# Mutations in a minibinder against a MoaD/ThiS family protein

The target is a bacterial MoaD/ThiS family protein.

Target sequence: MKVKVKFFATFRELFGGEAKEVELGSGSNIQDLLNLLCDSRQRRQEIFDRSGKLRPYIKILKNGRDIKFLEGVRIELEGEPIQFLGGIHAKLADGDMVAIFPPVGGG

Starting binder sequence: QPPELSVEELEAALKEAERLMVALARGEDPAGDWSPEERRRMIEALREWWDELRRELRRRRAQ

All structures and binding effects described here are computed, not measured.

Variant 1. The binder takes two mutations, Glu9 to Leu and Arg59 to Phe. Glu9, in the first helix, rests against target Thr10, while Arg59, in the second, has no lasting contact. The predicted effect on affinity is detrimental, and the starting design remains the baseline. The variant cannot be placed reliably on the target, so its contacts are unknown. Glutamate may suit the polar threonine better than leucine does, but either mutation could be responsible.

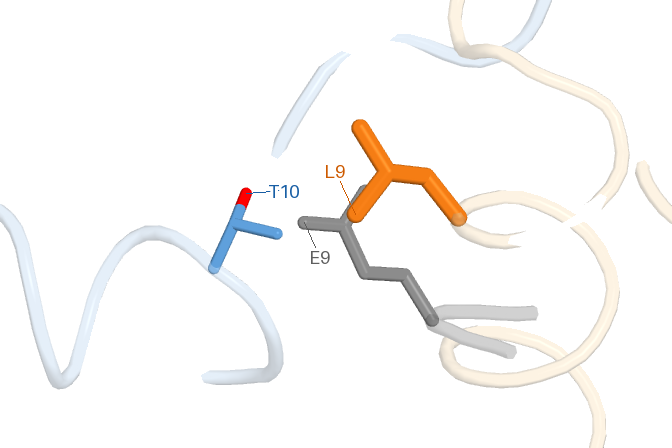
Binder Glu9 to Leu beside target Thr10, with the old side chain gray, the new one orange and the target blue. Only one of the repeated predictions is pictured each time, with dashes for its possible hydrogen bonds; a bond that most other predictions lack is treated as absent in the text.

Variant 2. The mutations are Gln1 to Ser and Leu20 to Phe. At the binder's tip, Gln1 grazes target Arg55; in its first helix, Leu20 lies against Phe8 on a target strand. After these mutations, the binder is predicted to hold the target more tightly, and both enter the baseline. Ser1 makes no regular contact, whereas Phe20 meets target Lys6 as well as Phe8. Nearby, the salt bridge to Lys6 passes from binder Asp29 to Glu16, binder Leu46 reaches Phe8, and binder Met42 leaves target Phe8 and Phe101. An aromatic ring plausibly covers this strand better, although its effect is not isolated.

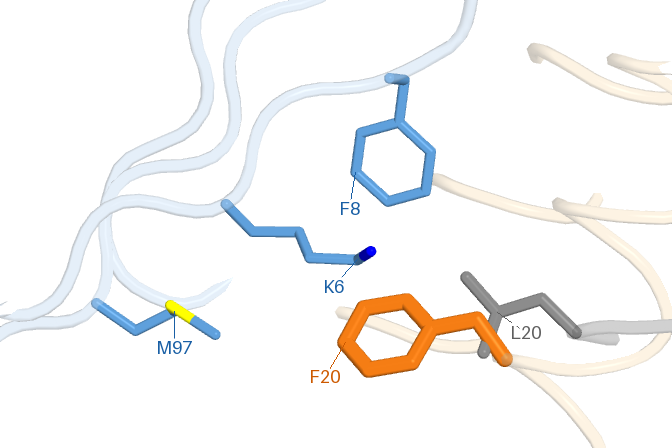
Binder Leu20 to Phe, with target Lys6, Phe8 and Met97.

Variant 3. Two acidic residues in the binder's first helix change, Glu9 to Arg and Glu16 to Leu. Glu9 touches target Thr10. Glu16 forms salt bridges with target Lys6 and Arg12, lies against Phe8 and hydrogen-bonds to the backbone of Ala9. Under these mutations, computed affinity moves sharply downward, and neither is kept. No dependable bound structure emerges. Leucine can supply neither the charge nor the hydrogen bond of Glu16, a likely cause, though the charge reversal at position 9 may contribute.

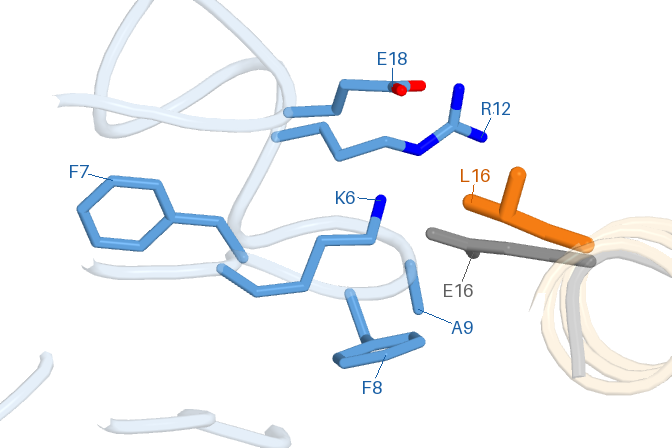
Binder Glu16 to Leu, laid onto the earlier design's pose, with target Lys6, Phe8, Ala9 and Arg12 among the residues drawn.

Variant 4. The single mutation is Glu38 to Ile, in the binder's second helix, where the glutamate leans on Asn63 of a target loop. The predicted effect on affinity is strongly beneficial, and Ile38 joins the baseline. Isoleucine meets the same Asn63, while binder Glu16 loses its bridge to target Lys6 and binder Glu52 leaves target Val104. These contacts do not explain so large a gain. Possibly isoleucine fills the site without the cost of stripping water from an unpaired charge.

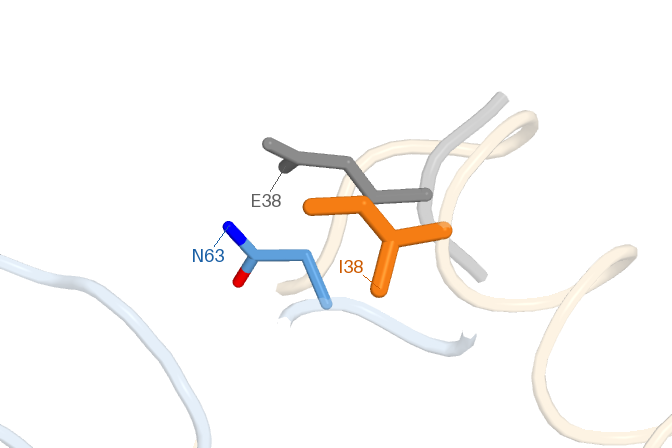
Binder Glu38 to Ile beside target Asn63.

Variant 5. Two binder side chains shrink, Leu10 to Gly and Ile38 to Val. Leu10, in the first helix, only brushes target Val104, and Ile38 sits against target Asn63. After these mutations, the binder is expected to hold on far more loosely than the baseline, which stands. The model finds no trustworthy placement. Glycine may destabilize the helix, and valine may cover Asn63 less fully, but the two effects cannot be separated.

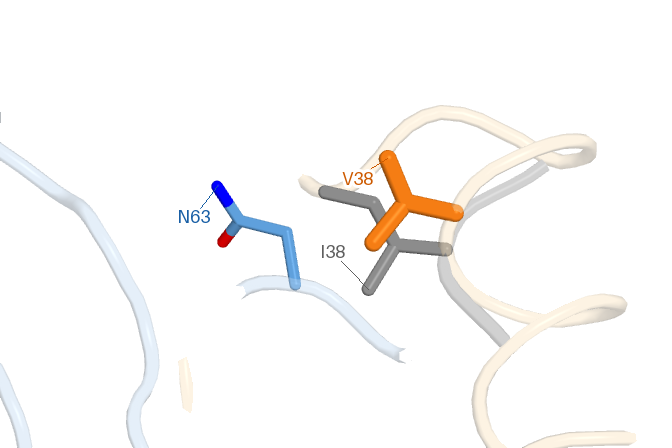
Binder Ile38 to Val beside target Asn63.

Variant 6. This variant combines Glu4 to Pro with Phe20 to Trp. Glu4, in the binder's opening loop, touches target Gly105, and Phe20 covers target Lys6 and Phe8. Under the pair, modelled affinity moves upward, and both are carried forward. Pro4 lies along target Gly105 and Gly106, Trp20 keeps the phenylalanine's partners and extends to target Glu18, and binder Glu52 returns to target Val104. Proline may stiffen the loop against the target's glycine tail, while the broader indole ring may cover more surface. Neither can be credited alone.

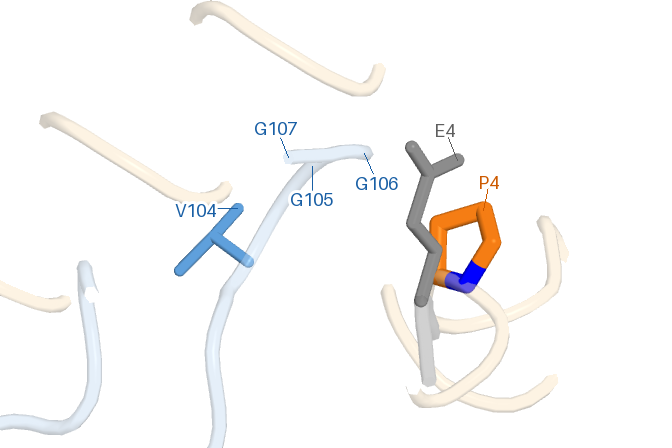
Binder Glu4 to Pro, with target Val104, Gly105, Gly106 and Gly107.

Variant 7. Ala12 to Arg alters a position in the binder's first helix that has no settled partner on the target. No effect on affinity is expected, and the baseline keeps alanine. The arginine finds no partner either, so its added length and charge presumably remain in solvent.

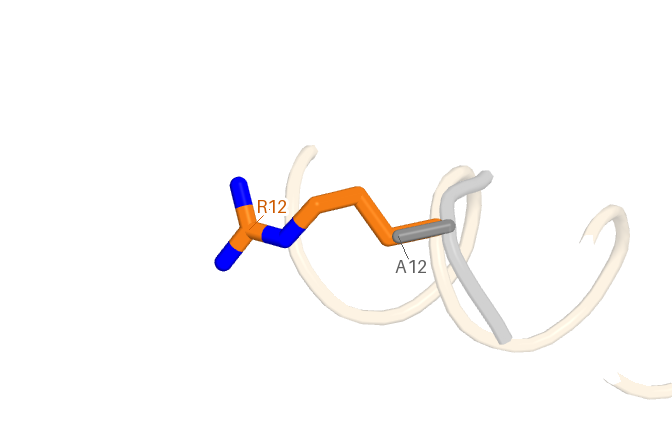
Binder Ala12 to Arg, with no target residue near enough to draw.

Variant 8. Ala31 to Ser adds a hydroxyl in the loop between the binder's helices, where alanine makes no persistent target contact. After this mutation, the binder is predicted to hold on about as tightly as the baseline, which is retained. Ser31 skims target Lys4 and Lys6, and binder Pro4 slips off target Gly106. Such glancing contact with flexible lysines probably offers little over contact with water.

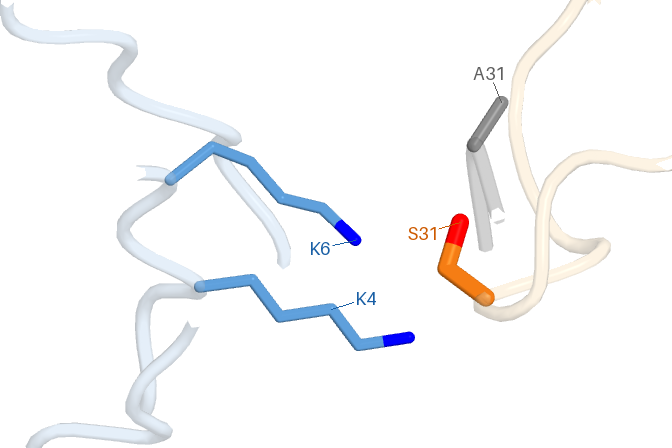
Binder Ala31 to Ser near target Lys4 and Lys6, with the old binder laid onto the new pose.

Variant 9. Ala31 to Ser now accompanies Trp49 to Tyr. Binder Ala31 has no regular partner, while Trp49, in the second helix, nestles against target Phe8, Ala9 and Phe101. Under these mutations, predicted affinity falls steeply, and the baseline is unchanged. Ser31 hydrogen-bonds to target Lys6. Tyr49 keeps Phe101 and reaches target Val104, but gives up Phe8 and Ala9. Since the serine alone is neutral, suspicion falls on the smaller ring, which seems unable to span this hydrophobic patch.

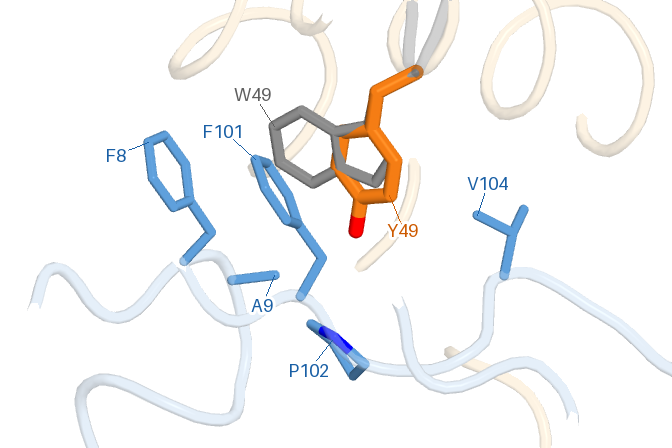
Binder Trp49 to Tyr, with target Phe8, Ala9, Phe101, Pro102 and Val104.

Variant 10. The mutations are Pro2 to Gly and Trp20 to Asp. Pro2, in the binder's opening loop, rests on target Glu46 and Arg55, and Trp20 spreads over target Lys6, Phe8 and Glu18. The computed effect on affinity is detrimental, so both are set aside. Gly2 retains only a faint touch on Arg55, and Asp20 exchanges the ring's packing for a salt bridge with target Arg12. Binder Asp29 pairs with Lys6 again, while binder Glu16 leaves Phe8. The new ion pairs apparently fail to repay the packing lost at one or both mutated sites.

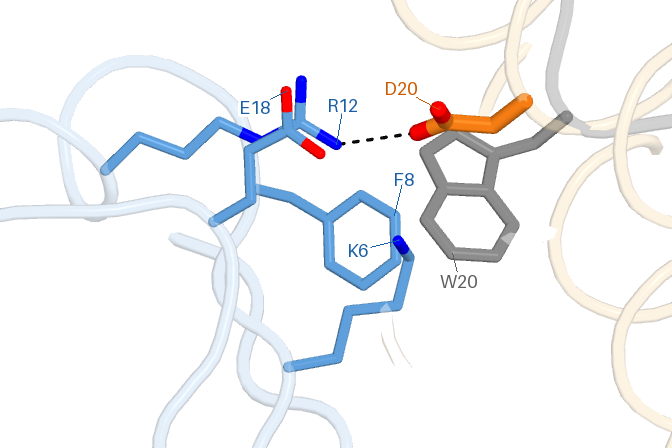
Binder Trp20 to Asp, with target Lys6, Phe8, Arg12 and Glu18.

Variant 11. Trp49 to Tyr is made alone, replacing the binder indole that lies on target Phe8, Ala9 and Phe101. After this mutation, the modelled binder holds the target far more loosely, and the baseline keeps tryptophan. Tyr49 contacts target Lys59, Phe101 and Val104 and hydrogen-bonds to the backbone of Pro102, while binder Glu52 loses Val104. This mutation is thus sufficient for a large loss. The likely reason is again the departure from Phe8 and Ala9, which a new hydrogen bond does not offset.

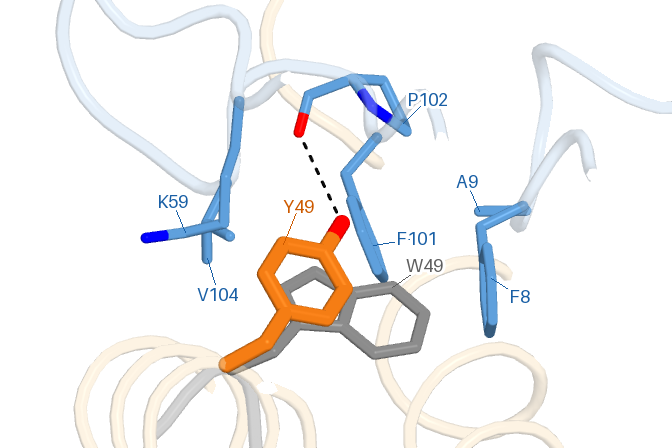
Binder Trp49 to Tyr amid target Phe8, Ala9, Lys59, Phe101, Pro102 and Val104.

Variant 12. Trp20 to Asp is likewise made alone, at the binder position covering target Lys6, Phe8 and Glu18. Under this mutation, expected affinity moves downward, and Trp20 stays. The salt bridges of variant 10 reappear, binder Asp20 with target Arg12 and binder Asp29 with target Lys6. However, binder Glu16 and Trp49 both lose Phe8, and Trp49 also leaves Ala9 for target Pro102 and Val104. A large ring at position 20 therefore seems both to cover the strand and to keep other binder residues seated there.

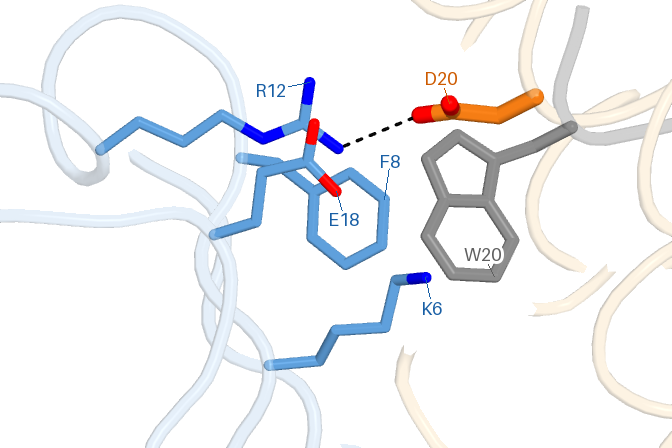
Binder Trp20 to Asp beside target Lys6, Phe8, Arg12 and Glu18.

Variant 13. Pro3 to Arg is paired with Trp49 to Tyr. Pro3, in the binder's opening loop, has no consistent target contact, and Trp49 spans target Phe8, Ala9 and Phe101. The predicted effect on affinity is strongly detrimental, and neither mutation is adopted. Arg3 just reaches target Glu46 and Pro103, and Tyr49 settles on target Phe101 and Val104. Binder Met42 trades target Gly64 for Phe8, evidently without replacing the indole. Given variant 11, the tyrosine is enough to account for the result.

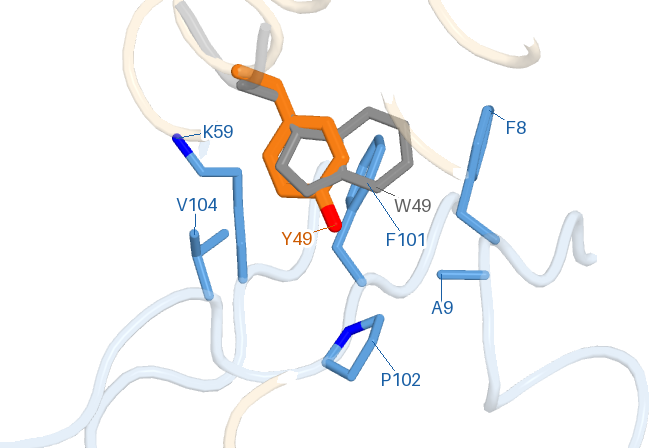
Binder Trp49 to Tyr, shown with target Phe8, Ala9, Lys59, Phe101, Pro102 and Val104.

Variant 14. Neighbors in the binder's second helix change together, Glu52 to Asn and Leu53 to Phe. Both original residues press on target Val104, and Glu52 also forms a salt bridge with target Lys59. After these mutations, the binder's predicted hold is much looser than that of the baseline, which remains in place. The bound geometry is too uncertain to read. Asparagine lacks the charge for the bridge and is less suited to a helix, while phenylalanine may crowd Val104; either could matter.

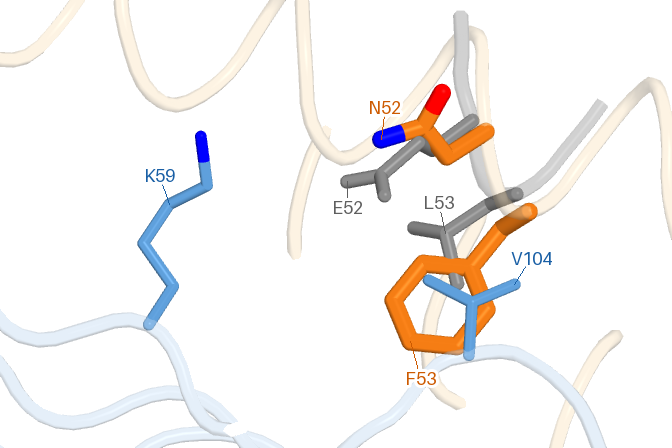
Binder Glu52 to Asn and Leu53 to Phe, with target Lys59 and Val104.

Variant 15. Leu5 to Met is combined with Ala12 to Arg. In the binder's opening loop, Leu5 touches target Thr10 and Pro102, whereas Ala12 has no stable partner. Under these mutations, computed affinity hardly moves, and neither is retained. Met5 preserves the leucine's contacts and adds target Val104, while binder Arg12 again goes unpaired. Position 5 appears to accept either of these similarly sized hydrophobic side chains.

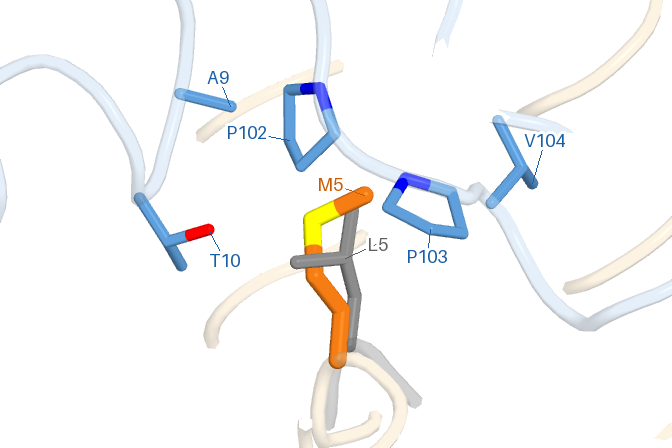
Binder Leu5 to Met, with target Ala9, Thr10, Pro102, Pro103 and Val104.

Variant 16. Pro3 to Arg is made alone, replacing a binder loop residue with no lasting target contact. No appreciable effect on affinity is expected, and the baseline keeps proline. Arg3 lightly brushes target Thr10 and Glu46, binder Pro2 gains target Pro103, and binder Pro4 loses target Gly105. The loop seems merely to exchange minor contacts, which supports tyrosine as the cause of the loss in variant 13.

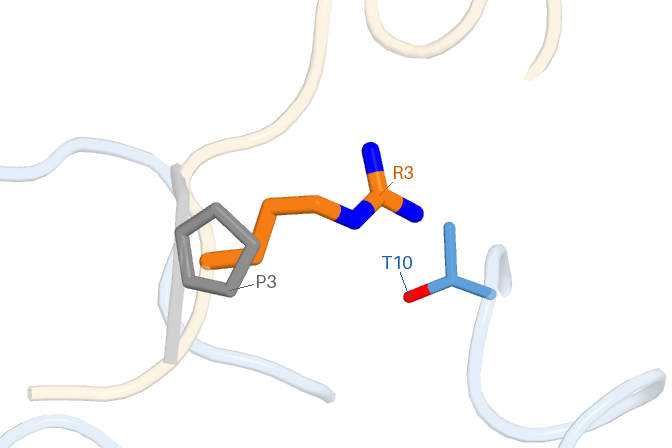
Binder Pro3 to Arg near target Thr10.

The best design overall is variant 6, which is predicted to bind far better than the start and has a confidently modelled interface. Its net mutations are Gln1 to Ser, Glu4 to Pro, Leu20 to Trp and Glu38 to Ile.

Final binder sequence: SPPPLSVEELEAALKEAERWMVALARGEDPAGDWSPEIRRRMIEALREWWDELRRELRRRRAQ

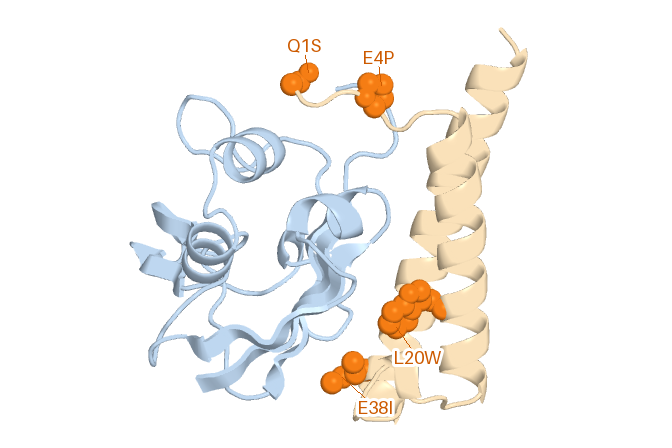
The whole final complex, with the target pale blue, the binder pale orange and side chains that differ from the start as orange spheres.

The predictions favor a binder that covers the surface around target Phe8 with large aromatic rings: Trp49 across target Phe8, Ala9 and Phe101, and Trp20 across target Lys6, Phe8 and Glu18. They also strongly favor isoleucine over glutamate at binder position 38, against target Asn63. Single mutations support all three positions.

With less certainty, because the evidence comes from paired mutations, they favor acidic residues at binder positions 16 and 52, facing target Arg12 and Lys59. The same caution applies to binder Glu9 at target Thr10, Leu53 at target Val104 and Pro4 along the target's glycine tail. Binder positions 3, 5, 12 and 31 tolerate the substitutions tried but gain nothing from them. The changes to avoid are tyrosine at 49, aspartate at 20 and possibly glycine within the first helix. On this target, a new salt bridge or hydrogen bond is not predicted to compensate for lost aromatic packing on Phe8.